Client: The target is the toxic protein SymE from Enterobacterales: MTNFNSIAELIKPVVFPSTLRSYTVSYVTNYPEHDRIPALILKGQWLEKAGFAIGRKLEVRVMDECIVLTAKVMEPTLENAFHRVQNLSKRKQQQIMELIAMVESSKGTFS

The starting minibinder is: SEEARRLEEAGERALRELASRGLIVIQFPNGGWSVERMERILDAVLEDVRRNGRVAIVIFAAPEESVYRAVVAVAERWRRLQ

Predicted starting complex, target first:
Amino acid sequence: MTNFNSIAELIKPVVFPSTLRSYTVSYVTNYPEHDRIPALILKGQWLEKAGFAIGRKLEVRVMDECIVLTAKVMEPTLENAFHRVQNLSKRKQQQIMELIAMVESSKGTFS
Amino acid sequence: SEEARRLEEAGERALRELASRGLIVIQFPNGGWSVERMERILDAVLEDVRRNGRVAIVIFAAPEESVYRAVVAVAERWRRLQ
């Protein structure tokens, strides 16, 4: 009876089933010249689990034989703020709700 | 070989540790990056991921063994820094 079930082990991003997954550079055809343009294709449910959800913008750095893709920090819109709050612990969510109430009651006494 | 199997097991563990920190590593064959260069990139990206609360994917064209060695070394170092 071995308990290996931690949330971290259950959500590990297994990119390679037995070892590192070997990717091959693909291509797309450039219309109308019909040239083959190299393409790197990454796809799969692991992208969303790793924080690369559909619509998330990326910064891409290209170096010799190395590419770094970094998810951009989401801009602070109200919709994005709601999503970010949903991913916080209950304690932190309560703190945010208290802050909202405080701001509402203060009526912007800055001026 | 037994050494290769041991390295693969440690490397897979390291990959999971890095992924839990927000950094996914992908390998392409037929590259020539040294383990030291890969470690420097991984350390820099991990620091950015940690400081800014982001996630990243790093793709290396390098031998599989070299990638395993790099991720093992980096994961061990960051574990000790915690």
């Amino acid at each position: 009876m071995t308990n290996f079930n931690s949330i971290a082990e259950l959500i590990k991003p297994v990119v390679f089933p037995s070892t590192l997954r070997s990717y091959t550079v693909s291509y797309v055809t450039n219309y109308p010249e019909h040239d083959r343009i190299p393409a790197l294709i990454l796809k799969g449910q692991w992208l969303e689990k790793a924080g690369f959800a559909i619509g998330r913008k990326l910064e891409v750095r290209v170096m010799d034989e190395c590419i770094v893709l970094t998810a951009k920090v989401m801009e602070p819109t109200l919709e994005n703020a709601f999503h970010r709050v949903q991913n916080l612990s209950k304690r932190k969510q309560q703190q945010i709700m208290e802050l909202i109430a405080m701001v509402e009651s203060s009526k912007g006494t800055f001026s | 070989s037994e050494e290769a199997r041991r390295l693969e097991e440690a490397g897979e563990r390291a990959l999971r540790e890095l992924a839990s920190r927000g950094l996914i590593v992908i390998q392409f064959p037929n590259g020539g990056w040294s383990v030291e260069r890969m470690e420097r990139i991984l350390d820099a990206v991990l620091e950015d991921v940690r400081r800014n609360g982001r996630v990243a994917i790093v793709i290396f064209a390098a031998p599989e063994e070299s990638v395993y060695r790099a991720v093992v070394a980096v994961a061990e170092r960051w574990r000790r820094l915690q």

Consultant: Every structure and binding effect discussed here is a computer prediction rather than a measurement.

Client: What happens with Ala61Asn and Tyr68Leu in the binder?

Consultant: The calculation has no real preference, so the starting design remains the template. Asn61, on the binder's second strand, keeps alanine's backbone hydrogen bond to target Glu65, a bond that needs no particular side chain. On the third helix, Leu68 only grazes target Leu20, where tyrosine packs.

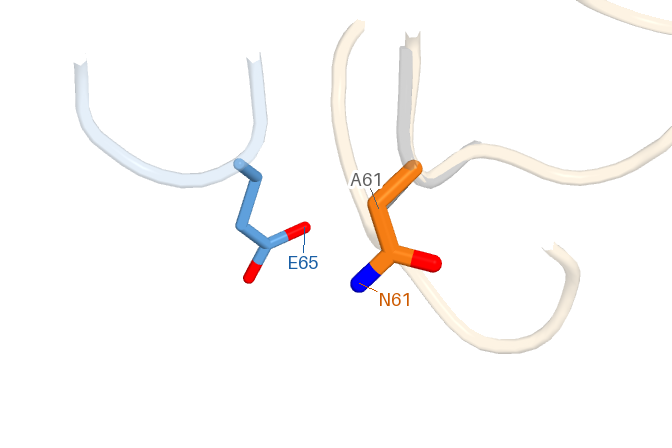
Ala61Asn beside target Glu65, with the old side chain gray, the new one orange and the target blue. Only one of the repeated predictions is pictured each time, with dashes for its possible hydrogen bonds; the text follows the consensus of the predictions, so the two can differ.

Client: And Val45Ala with Glu64Met?

Consultant: This pair is expected to hurt. Alanine on the binder's second helix gives up valine's contact with target Val68, while position 64 on the third helix trades target Leu20 for Arg21. Other binder residues also gain contacts with that arginine, but the first strand loses target Phe16 and Ala50. Reduced hydrophobic packing may be the cost, though neither mutation can be blamed alone.

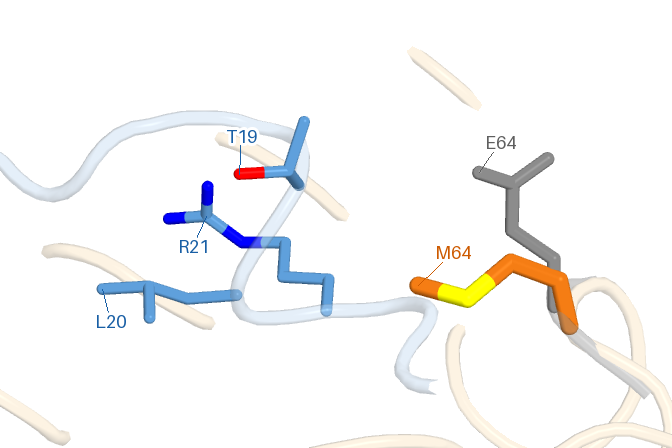
Glu64Met with target Thr19, Leu20 and Arg21.

Client: How about Glu12Gln and Ile41Leu?

Consultant: By the model, binding is about as likely as before. Gln12, on the binder's first helix, still rests against target Thr19 and adds hydrogen bonds to the backbone there and at Leu20. Binder Leu41 meets target Met63 as isoleucine does, while binder Val45 loses target Val68. The extra bonds bring no evident net gain.

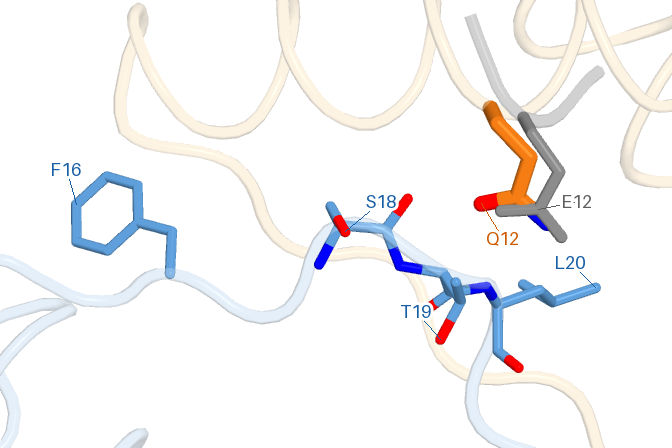
Glu12Gln with target Ser18, Thr19 and Leu20.

Client: What do Pro29Asn and Gly31His do?

Consultant: They are expected to make little difference. Both binder loop positions lie at the fringe of the interface. Asn29 loses proline's faint touch on target Ser22 and Tyr23, and His31, like glycine, only skims target Glu65. Neighboring hydrogen bonds rearrange, and the template stays.

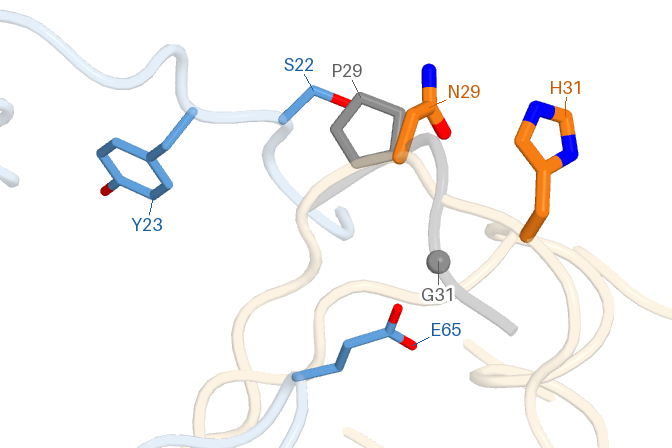
Pro29Asn and Gly31His with target Ser22, Tyr23 and Glu65.

Client: What about Glu8Asp with Ile57Glu?

Consultant: The calculation strongly disfavors this candidate, and no reliable bound structure emerges. In the template, binder Glu8 hardly reaches the target, whereas Ile57 on the second strand nestles against target Trp46, Phe52 and Leu69. The likeliest problem is placing a carboxylate among these hydrophobic side chains, which offer little to replace its surrounding water.

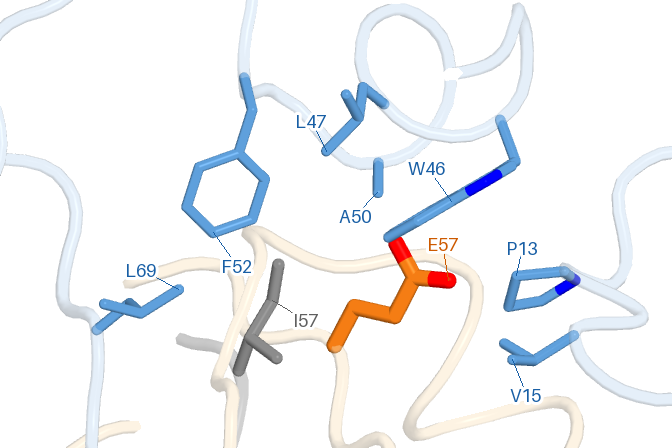
Ile57Glu overlaid on the template's pose, with target Trp46, Phe52 and Leu69.

Client: And lysine at both positions, Glu8Lys and Ile57Lys?

Consultant: That is expected to hurt badly too. The binder's placement is again too uncertain to describe new contacts. Since both charges fare poorly, the target patch facing position 57 probably needs a nonpolar partner, although position 8 changes each time as well.

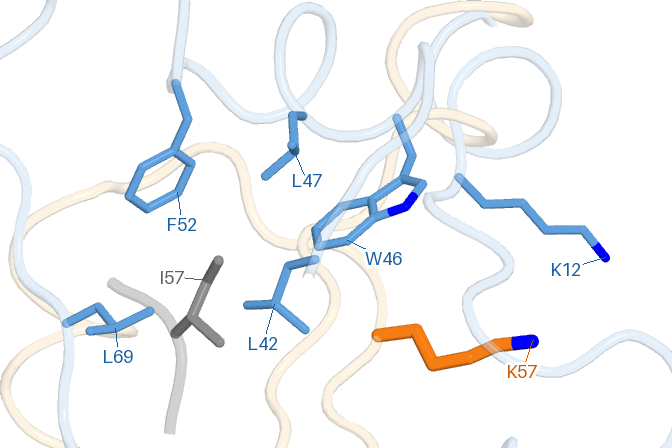
Ile57Lys overlaid on the template's pose, with target Leu42, Trp46, Phe52 and Leu69.

Client: How do Leu15Met and Ile57Trp fare?

Consultant: This candidate is far less likely to bind, by the model, and has no dependable pose. Binder Leu15 normally lies against target Leu20, and methionine is a fairly mild replacement. Tryptophan is hydrophobic but much bulkier than isoleucine, so I suspect that fit matters at 57 as well as polarity.

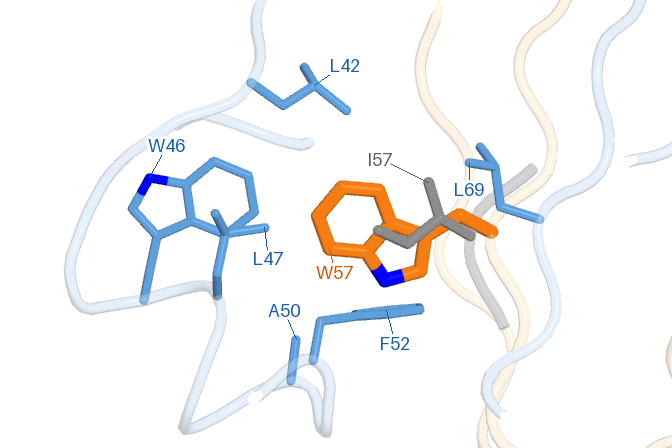
Ile57Trp among target Trp46, Leu47, Phe52 and Leu69.

Client: What of Phe28Leu with Val55Pro?

Consultant: The calculation favors this pair, which enters the template. On the binder's first strand, Leu28 keeps target Tyr23 and Val25 but lets go of Leu40. In a binder loop, Pro55 retains valine's packing with target Gly51 and Phe52 and its backbone bond to Ala71, and now packs against Ala71 too. Binder Gln27 also gains a backbone bond to target Arg21. Proline may steady the approach to the second strand, but either mutation could supply the benefit.

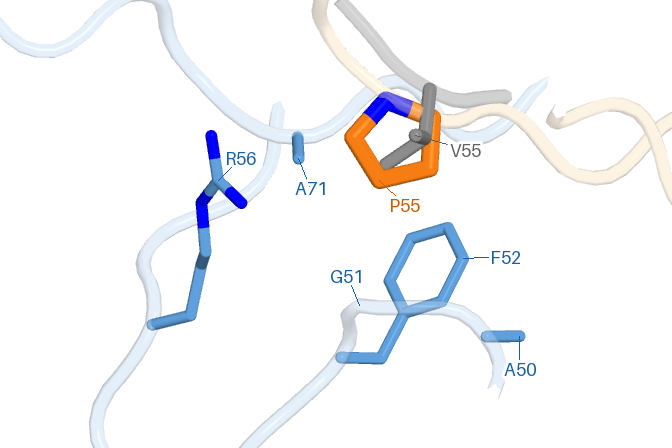
Val55Pro with target Gly51, Phe52 and Ala71.

Client: On that template, what about Phe60Asn and Val67Leu?

Consultant: They are neither favored nor disfavored, and are not kept. Binder Asn60 touches target Cys66 as phenylalanine does, suggesting that this strand position can do without a ring. Leu67, on the third helix, loses only a marginal contact with target Leu20. Some contacts from binder Gln27 and Ile59 also disappear without an apparent penalty.

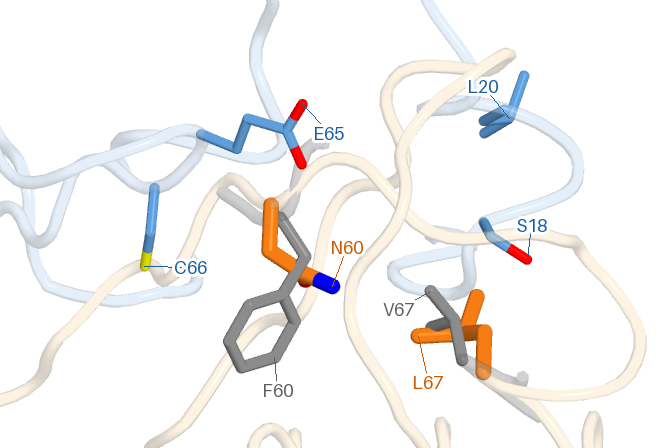
Phe60Asn and Val67Leu with target Leu20, Glu65 and Cys66.

Client: And Pro55Arg with Ala61Lys?

Consultant: Predicted binding is essentially unchanged, so the template stands. Binder Arg55 still meets target Gly51 and Phe52, though it lacks proline's packing against Ala71. The backbone bonds from binder 55 to target Ala71 and from binder 61 to target Glu65 both survive, which may explain why long, charged side chains are tolerated.

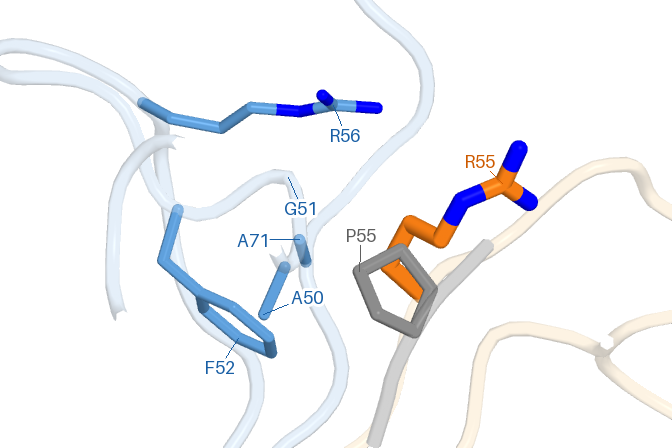
Pro55Arg with target Gly51, Phe52, Arg56 and Ala71.

Client: What comes of Arg16Thr and Arg54Ala?

Consultant: These are expected to help, and both carry forward. In the binder loop, Ala54 keeps its contact with target Ala71 but gives up arginine's salt bridge to Glu59 and packing against Thr70. On the first helix, Thr16 brushes target Val15 through Ser18, where arginine brushes only Ser18. Binder Val67 gains packing with target Leu20. The contacts do not readily explain the gain, but the salt bridge appears dispensable.

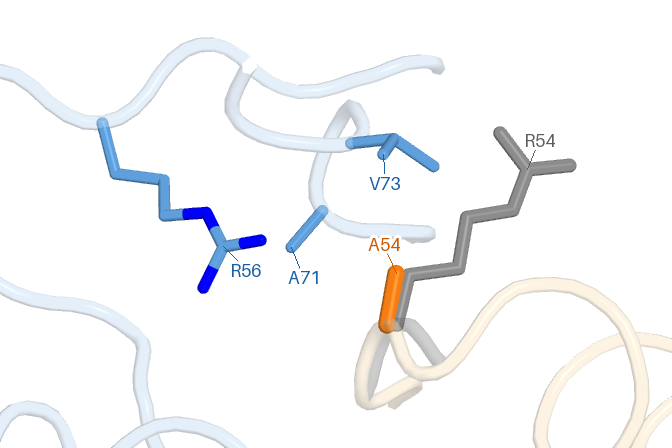
Arg54Ala, with the previous binder overlaid on the new pose, near target Arg56, Ala71 and Val73.

Client: How about Val45Ile and Ala54Phe?

Consultant: The model makes this candidate less likely to bind. Binder Ile45 holds on to target Val68, while Phe54 lies against target Thr70 and Val73 in place of Ala71. Elsewhere, binder Ile41 loses target Met63 and binder Val67 loses target Leu20. The added bulk may shift how the binder sits.

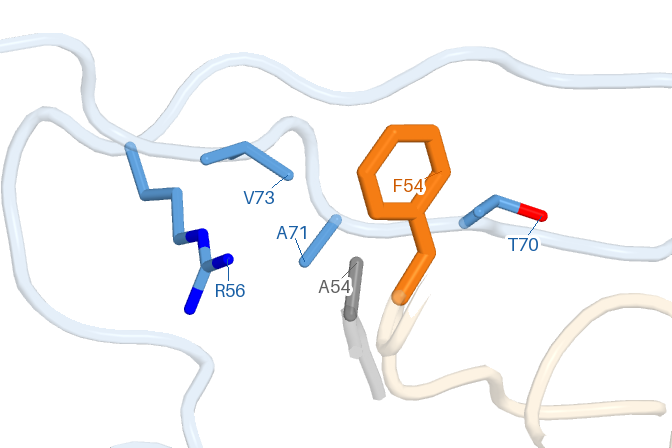
Ala54Phe with target Thr70, Ala71 and Val73.

Client: What do Ile26Glu and Ile57Ala do together?

Consultant: They are disfavored by the calculation. On the binder's first strand, Glu26 gains a salt bridge and a hydrogen bond with target Arg21 but loses isoleucine's contact with Leu42. Binder Ala57 keeps target Phe52 and Leu69, backbone bond included, yet no longer reaches Trp46. The new polar contacts seem not to repay the lost hydrophobic ones.

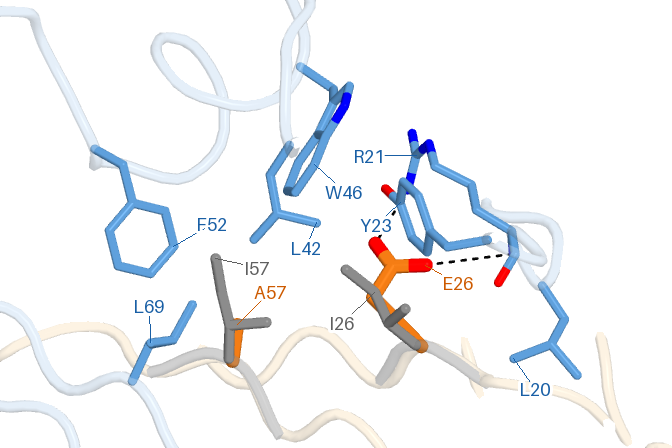
Ile57Ala and Ile26Glu with target Arg21, Leu42, Trp46 and Phe52.

Client: And Ile57Met with Ile59Phe?

Consultant: This combination is expected to hurt. Binder Met57 keeps all of isoleucine's partners and adds target Leu42. Along the same strand, Phe59 keeps target Ile67 and exchanges Leu40 for Leu42 and Leu69. Both backbone bonds persist, so the contacts show no obvious cause. Perhaps isoleucine, branched close to the backbone, supports the strand better or fits more neatly.

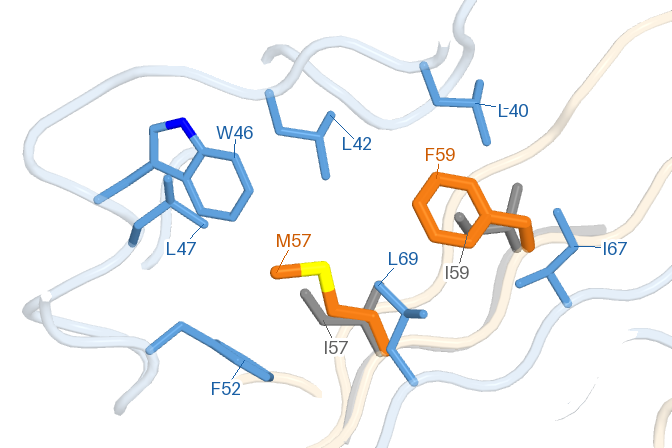
Ile57Met and Ile59Phe with target Leu40, Leu42, Ile67 and Leu69.

Client: What about Arg21Lys and Val58Ala in the binder?

Consultant: No appreciable effect is expected, and neither is kept. Binder position 21, on the first helix, has no lasting contact with the target as either residue. Ala58 only grazes target Ile67 and Val68, whereas valine packs against Val68, so that packing seems to contribute little.

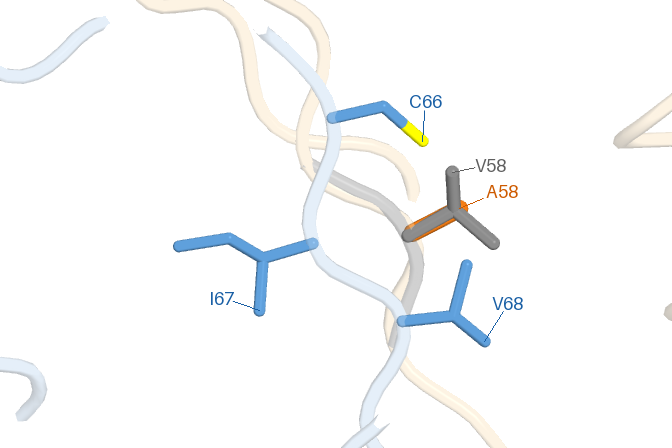
Val58Ala with target Cys66, Ile67 and Val68.

Client: How do Pro55Gln and Ala61Thr compare with the template?

Consultant: Binding becomes less likely, by the model. Binder Gln55 gains a hydrogen bond to target Arg56 and keeps Phe52 and the backbone bond, but loses packing with Gly51 and Ala71. Binder Ala54 also parts from target Ala71, while Thr61 preserves alanine's contacts. A looser loop is plausible, though the Arg55 candidate sheds similar Ala71 packing without harm, so the difference may lie with target Gly51 or the threonine.

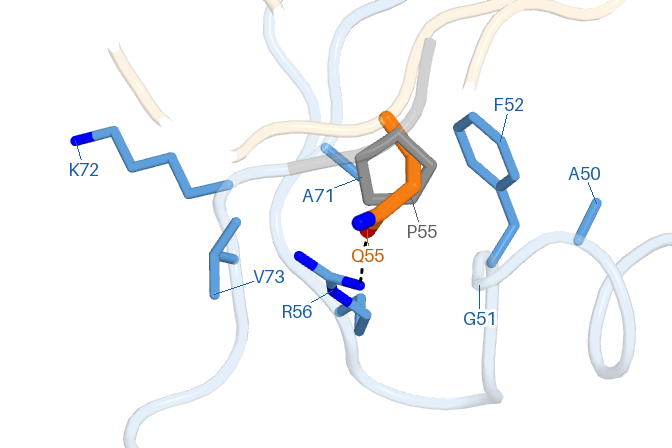
Pro55Gln with target Gly51, Phe52, Arg56 and Ala71.

Client: And Ala19Gly with Ile57Met?

Consultant: The calculation heavily disfavors them and gives no trustworthy bound arrangement. Binder Ala19 makes no stable target contact, but glycine could weaken the first helix, while methionine may fit less well against target Trp46, Phe52 and Leu69. The other Met57 candidate keeps its pose, so methionine alone probably does not explain so large a drop.

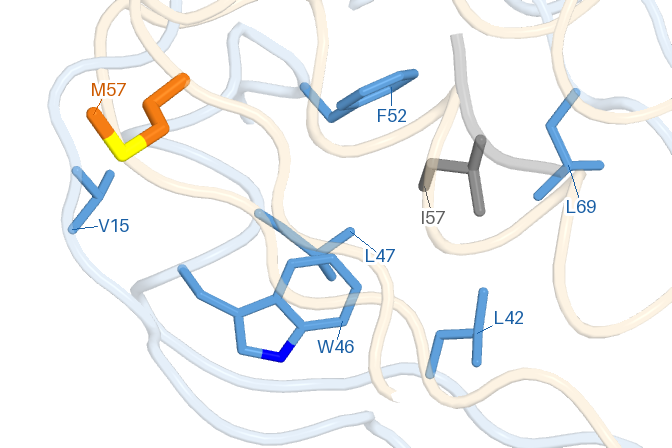
Ile57Met overlaid on the template's pose, with target Trp46, Phe52 and Leu69.

Client: What happens with Glu12Asp and Trp33Met?

Consultant: The model rates this candidate more likely to bind, and it becomes the template. In the binder loop, Met33 keeps tryptophan's packing with target Glu65 and Cys66, and a hydrogen bond from its backbone to Glu65 replaces the one to the backbone of Asp64. Binder Asp12 keeps target Thr19 but loses Ser18. Binder Ile41 moves from target Met63 to Cys66, and binder Glu64 leaves target Leu20. Flexible methionine may let the loop settle better, though its effect cannot be separated from that of Asp12.

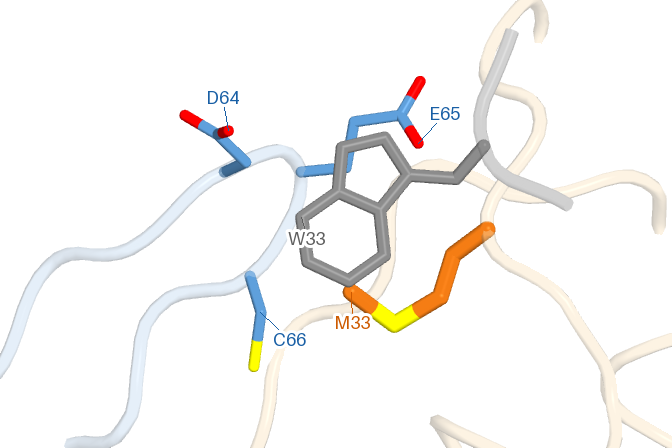
Trp33Met with target Asp64, Glu65 and Cys66.

Client: Which design is best overall?

Consultant: The one combining Glu12Asp, Arg16Thr, Phe28Leu, Trp33Met, Arg54Ala and Val55Pro. The calculation favors it far above the start and predicts its interface with confidence. Its sequence is: SEEARRLEEAGDRALTELASRGLIVIQLPNGGMSVERMERILDAVLEDVRRNGAPAIVIFAAPEESVYRAVVAVAERWRRLQ

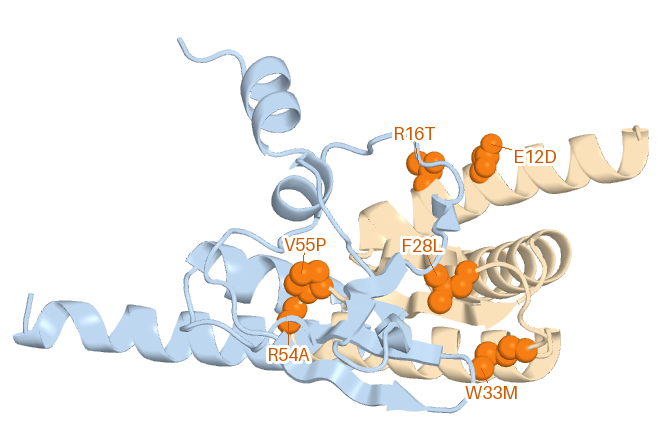
The whole complex, with the target pale blue, the binder pale orange and side chains that differ from the start as orange spheres.

Client: So what does SymE want from a binder?

Consultant: The predictions favor backbone pairing supported by well-fitted hydrophobic side chains. Binder positions 55, 57, 59 and 61 form backbone hydrogen bonds with target Ala71, Leu69, Ile67 and Glu65, while binder Gln27 pairs with target Arg21 and Tyr23. The clearest preference is isoleucine at 57, against target Trp46, Phe52 and Leu69. Every candidate replacing it fares worse, though each carries a second mutation. Isoleucine also appears suitable at 26, against target Tyr23 and Leu42, and at 59, against target Leu40 and Ile67.

Around that core, the favored binder has Asp12, Thr16, Leu28, Met33, Ala54 and Pro55, all introduced in pairs, and retains Val45. Positions 58, 60 and 61 seem more forgiving. The predictions argue against charge or a large change in size at 57 and, more tentatively, against aromatic bulk at 54 or 59 and glycine in the first helix. They give no support to trading hydrophobic fit for an extra salt bridge or hydrogen bond.